# Editing a minibinder against a DUF5069 protein

The target is a DUF5069 domain-containing protein from Verrucomicrobiota.

Target sequence: MIPCNVAGPLGVLHLPRLWLKVSLESVGKLAAGYPGIGKGFDQIVIDALGLNADAIRAFVKEKHPTYAEFETWVQAQPGVKLDRANIYKLNSIVLGYHHSDEVRKNILAAAGYPDTGTVTGAAVELNALDDWASFHAAVLK

Starting binder: NEVLEDFKEVFKNAFKGFMSRFDPDDPDAKKLQELFEKAMSVEDPREFQSYLKRIKGFVRKNFSSYAGFRRIRDHFLLYLQTLIRYVKEVLLQ

All structures and outcomes here come from computation, not measurement.

## Helices 1 and 4

For G17N, A67S and E89L together, the computed result is much weaker binding. Binder Gly17 and Ala67 originally graze target His98 and Thr118, respectively, while binder Glu89 hydrogen-bonds to target Tyr88. The variant cannot be placed reliably, so its contacts offer no explanation.

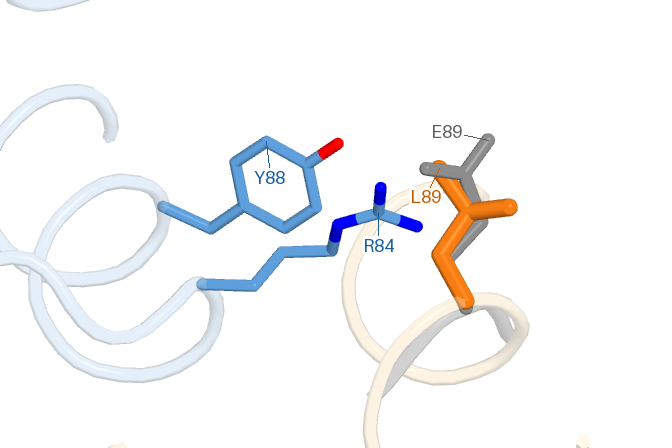
E89L beside target Arg84 and Tyr88, with the old side chain gray, the new one orange and target residues blue. Throughout, dashed lines are the polar contacts of just the one model drawn; the text follows the consensus of the predictions, so the two can differ.

Introduced into the starting binder, R21K and H75E lower the predicted affinity. The lysine loses arginine's salt bridge to target Asp101 but stays near the positive target Arg104. The glutamate trades histidine's hydrogen bond to the target Leu95 backbone for one to target Thr120, and approaches target Glu125. Repulsion may hurt at both sites.

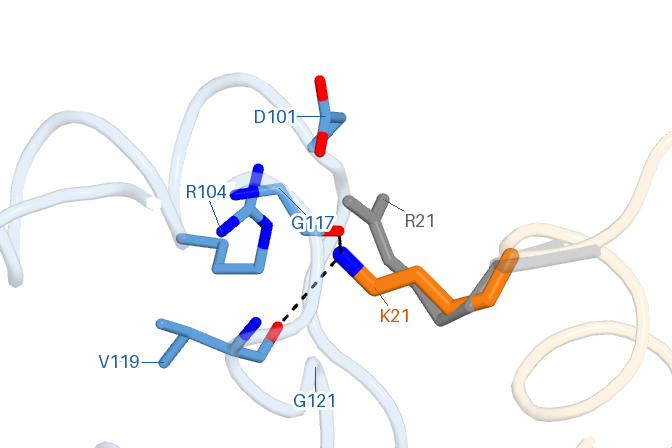
R21K with target Asp101, Arg104, Gly117 and Val119.

S20K, S65G and G68E seem inconsequential for predicted binding. Binder Lys20 only brushes the target, and loop position 65 makes no lasting contact. Binder Glu68 rests against target Thr118, replacing a backbone hydrogen bond in what may be an even exchange.

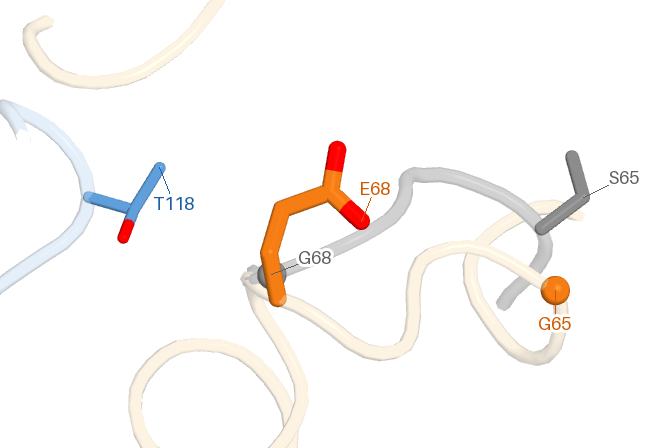
G68E and S65G with target Thr118.

Computed binding is also about unaltered with V10I and R21Y. The larger Ile10 adds target Lys89 to its neighbors. Binder Tyr21 gives up the salt bridge but escapes the like charge, lies against target His98 and hydrogen-bonds to the target Gly121 backbone, which may compensate. The start remains the best design so far.

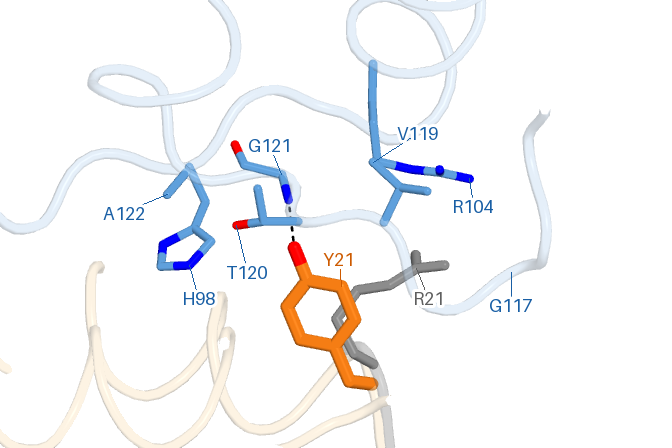
R21Y with target His98, Arg104 and Gly121.

With F18L, A67V and I72A, the binder's modelled affinity is compromised. Positions 18 and 67 remain marginal contacts, but the short Ala72 hardly reaches target Thr118 and Thr120, where isoleucine packed. Binder Phe69 and Arg71 lose contacts too, suggesting that this stretch of helix 4 loosens.

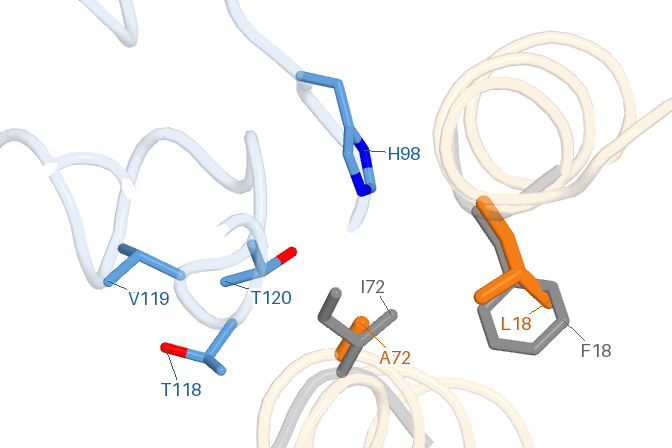
I72A and F18L with target His98, Thr118 and Thr120.

R21Y, I72V and Y86F appear strongly unfavorable to predicted binding. They remove the charge facing target Asp101, a methyl group near target Thr118 and Thr120, and the hydroxyl of the ring beside target Tyr88. No dependable complex emerges to show which loss matters.

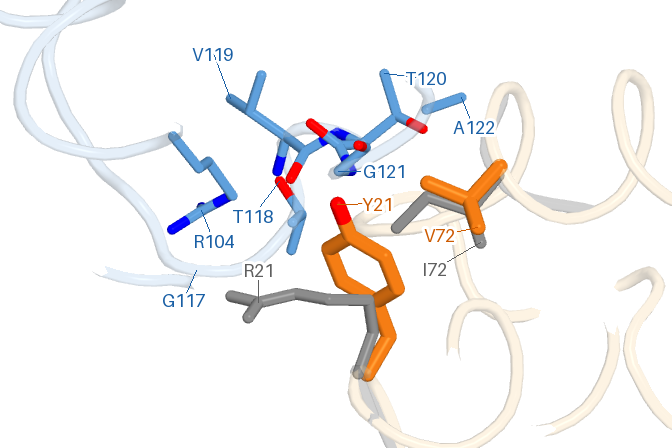
R21Y and I72V laid onto the earlier design's pose, with target Arg104, Thr118 and Thr120.

The calculation for R21Q and Y86A gives far weaker binding. Neutral Gln21 touches target Thr120 but cannot form a salt bridge. Binder Ala86 still meets target Tyr88 but no longer target Asn91, and binder Phe7 and Glu89 lose interactions with that tyrosine. The binder's ring may help organize this patch.

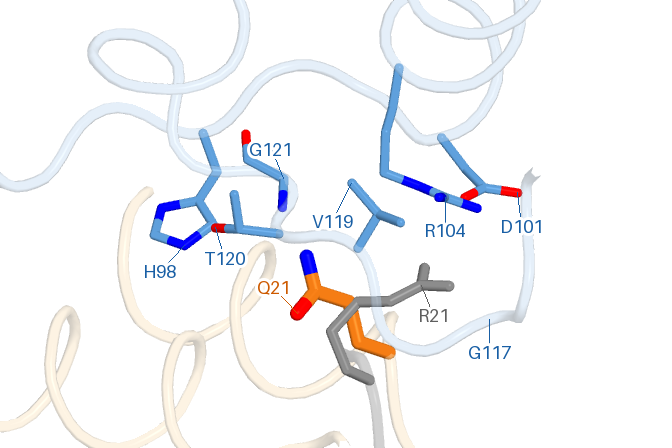
R21Q with target Asp101, Arg104 and Thr120.

## Around target Leu95, Gly96 and His98

Placed in helix 1, G17H and F18Q sharply reduce the expected affinity. Binder His17 now presses on target His98, while Gln18 remains peripheral. Helix 4 loses packing at positions 71, 72 and 82, so added bulk or the loss of a hydrophobic ring may shift how the binder sits.

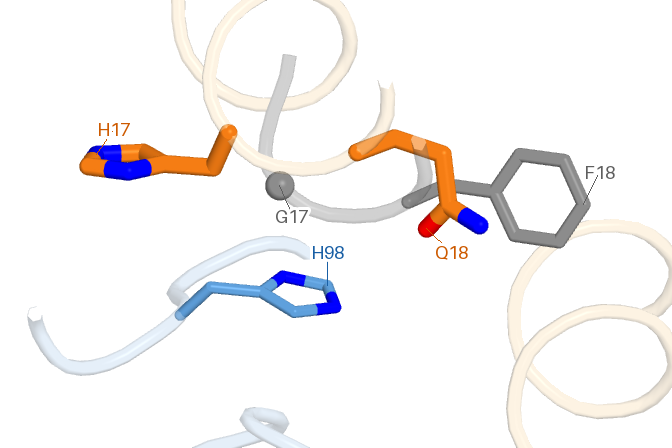
G17H and F18Q with target His98.

A14F and R71L look very unfavorable in the prediction. Binder Phe14 extends beyond target Gly96 to His98, but Leu71 abandons arginine's packing and salt bridge with target Glu125. Binder His75 and Thr82 also lose packing, perhaps because the new ring props the surfaces apart.

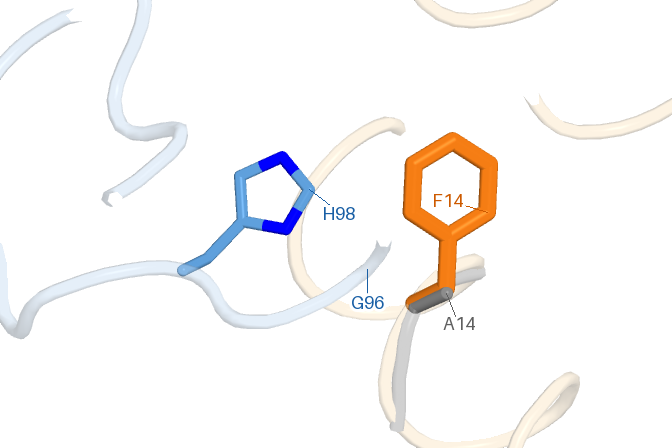
A14F with target Gly96 and His98.

For G68E and Y79F, computed binding is tighter, and both edits are carried forward. Binder Glu68 again lies against target Thr118, and Phe79 keeps tyrosine's contacts with target Ser92, Leu95 and Gly96. Shedding a hydroxyl may make the ring cheaper to bury. G68E appeared earlier in a neutral design, which hints at Y79F, but neither edit is tested alone.

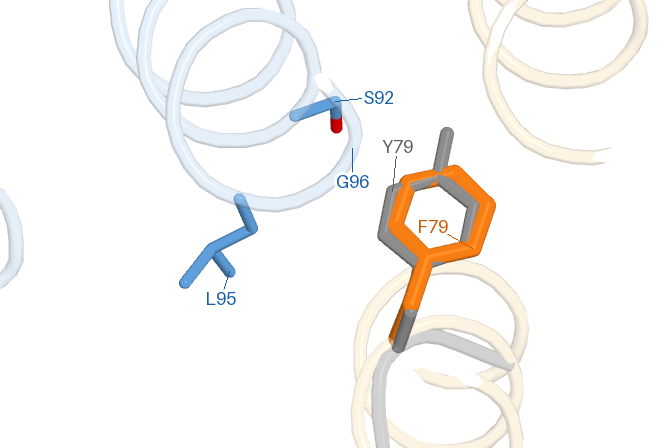
Y79F with target Ser92, Leu95 and Gly96.

Added to that binder, A14G, S64A and A67P improve the predicted affinity, making this the best design so far and the basis for further edits. Binder Gly14 only skims target Gly96, where alanine packed, and positions 64 and 67 stay off the interface. Binder His75 and Leu78 gain packing against target Leu95, as does Thr82 against target Asn91, while binder Asp6, Phe7 and Tyr86 lose some. A smaller residue 14 or a stiffening proline might let helix 4 settle closer.

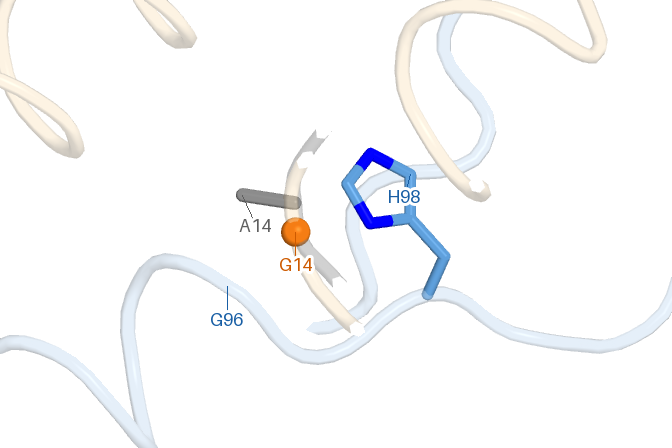
A14G with target Gly96 and His98.

D6P and G17Y seem highly detrimental to modelled binding. Proline removes the salt bridge to target Lys89 and may distort helix 1. Binder Tyr17 reaches target His98 and Gly121, hydrogen-bonding to the latter's backbone, but these additions do not rescue the design.

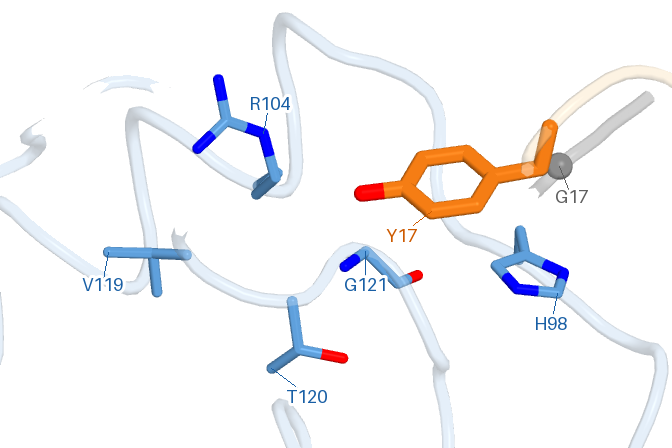
G17Y with target His98 and Gly121.

## Along helix 4, from target Glu125 to Tyr88

The prediction for R71G and L78K is weaker binding. Glycine cannot bridge to target Glu125, and Lys78 leaves target Leu95, a hydrophobic partner better suited to leucine. Either loss could contribute.

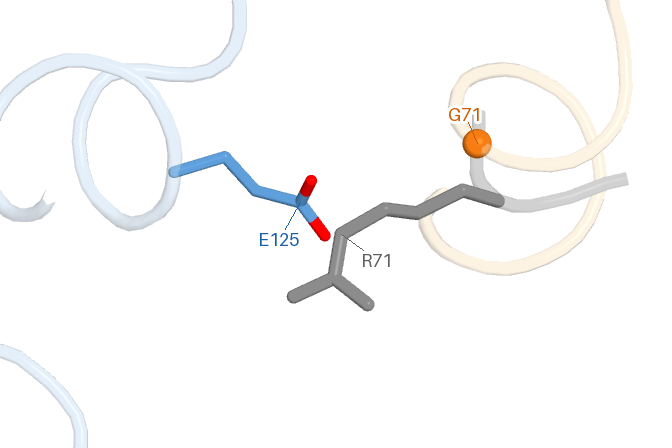
R71G with target Glu125.

Built into the binder, H75F and Y86F severely compromise computed affinity. Phe75 spreads onto target Val124 and Glu125 but cannot make histidine's hydrogen bond to the target Leu95 backbone. Binder Phe86 stays on target Tyr88 while shifting from target Lys89 toward Asn91 and Ser92. Binder residues 78, 79 and 82 lose packing, suggesting a poorer fit between the edited sites.

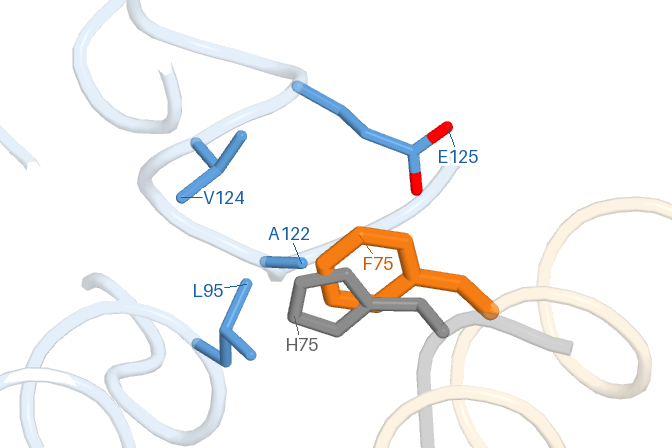
H75F with target Leu95, Ala122, Val124 and Glu125.

F69L, R71N and R85L appear to leave predicted binding about the same, and are not kept. The leucines preserve packing against target Thr118 and Tyr88, and Asn71 holds target Glu125 by a hydrogen bond instead of a salt bridge. Binder Leu85 loses a hydrogen bond to target Tyr88, possibly offset by removing a like charge near target Arg84.

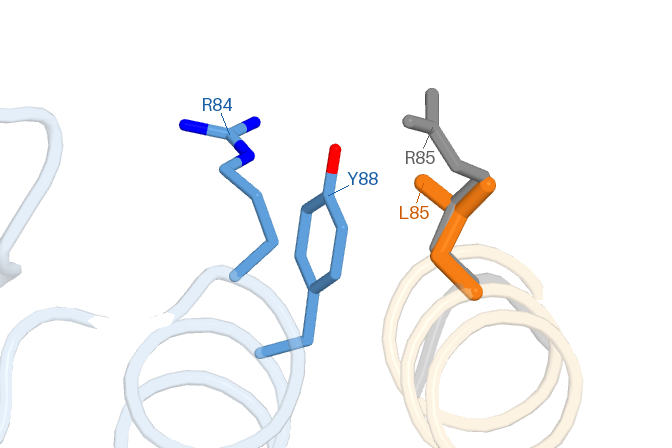
R85L with target Arg84 and Tyr88.

With I72F, R85Y and E89R, binding is computed to be much weaker. Binder Glu89 pairs with target Arg84 in the best design so far, so arginine sets like charges together. The new rings also seem to fit poorly: Phe72 loses target Thr118, and Tyr85 scarcely meets target Tyr88.

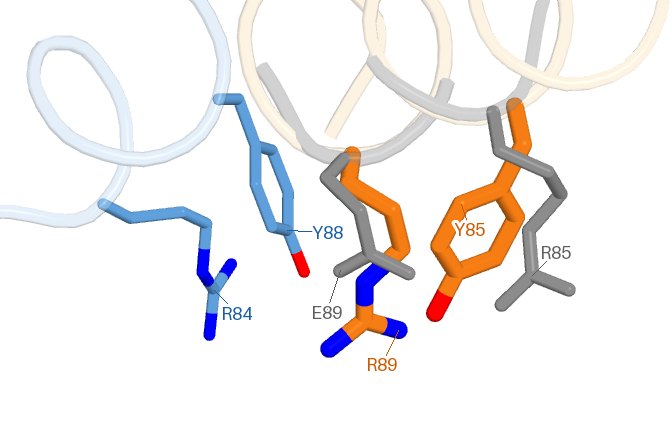
E89R and R85Y with target Arg84 and Tyr88, the old binder laid onto the new pose.

Introducing R21Y and L78R gives a far lower predicted affinity. Tyr21 again forfeits the bridge to target Asp101, and Arg78 loses hold of target Leu95. R21Y was tolerated alongside V10I in the starting binder, so the charge at 78 is the likelier cause, though it is not isolated.

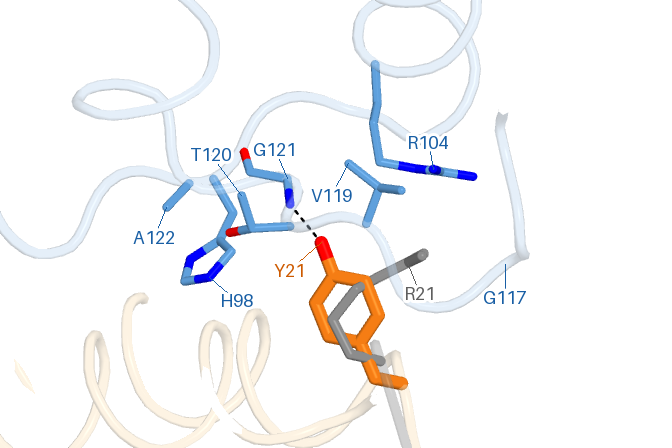
R21Y with target Arg104, Thr120 and Gly121.

R71H, Y86R and Q93S look very damaging to expected binding. They replace the binder's partner for target Glu125, its ring against target Tyr88 and Lys89, and a peripheral terminal residue. Arginine could be unwelcome near that lysine, but the modelled placement is too uncertain to tell.

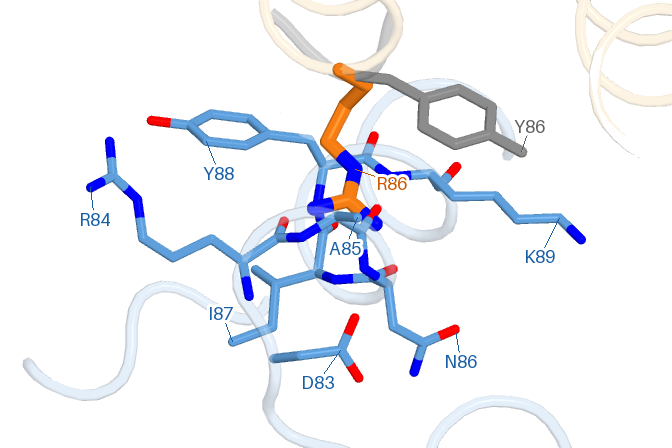
Y86R laid onto the earlier design's pose, with target Arg84, Tyr88 and Lys89.

For F18L and T82L, the computed outcome is far weaker binding. Position 18 still only grazes target His98. Binder Thr82 fits among target Asn91, Ser92 and Leu95, whereas leucine keeps only the last, and binder residues 78, 79 and 83 lose packing. This partly polar site may have little room for leucine.

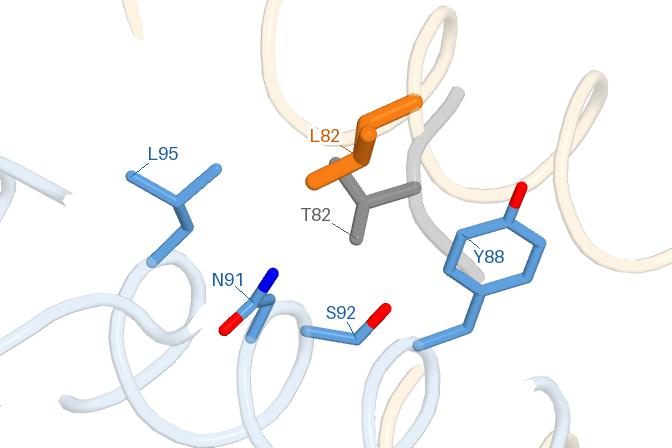
T82L with target Asn91, Ser92 and Leu95.

## The whole interface

The best design overall carries A14G, S64A, A67P, G68E and Y79F. It has a confidently modelled interface and is predicted to bind far better than the start.

Final binder: NEVLEDFKEVFKNGFKGFMSRFDPDDPDAKKLQELFEKAMSVEDPREFQSYLKRIKGFVRKNFASYPEFRRIRDHFLLFLQTLIRYVKEVLLQ

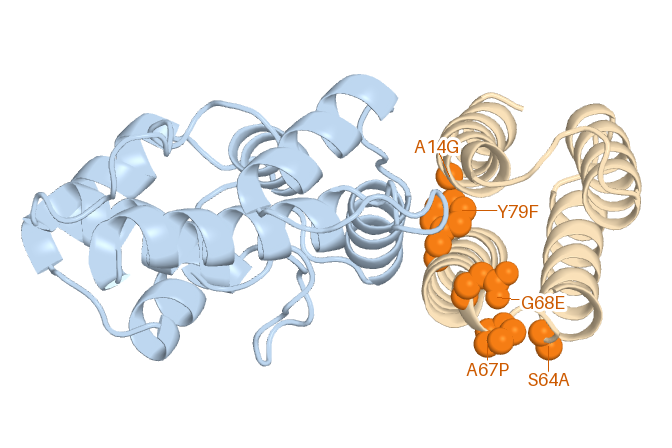
The final complex, with the target pale blue, the binder pale orange and side chains that differ from the start as orange spheres.

The predictions favor a binder whose helix 4 lies closely over target Ser92, Leu95 and Gly96, although combined edits make each positional preference an inference. That central patch suits hydrogen-bonding His75, hydrophobic Leu78 and Phe79, and compact Thr82 on the binder. To one side, binder Ile72 covers target Thr118 and Thr120, and a hydrogen-bond donor at 71, arginine or asparagine, meets target Glu125. To the other, binder Tyr86 and acidic Glu89 engage target Tyr88 and Arg84.

On helix 1, the predictions favor small residues at 14 and 17, an aliphatic one at 10, and Asp6 opposite target Lys89. Binder Arg21 pairs with target Asp101, though tyrosine can be tolerated there. They argue against bulk at 14, 17 or 82, positive charge at 78 or 89, and replacing binder Phe18, Ile72, His75 or Tyr86. A larger side chain that gains local contact is a poor bargain if helix 4 loses its fit.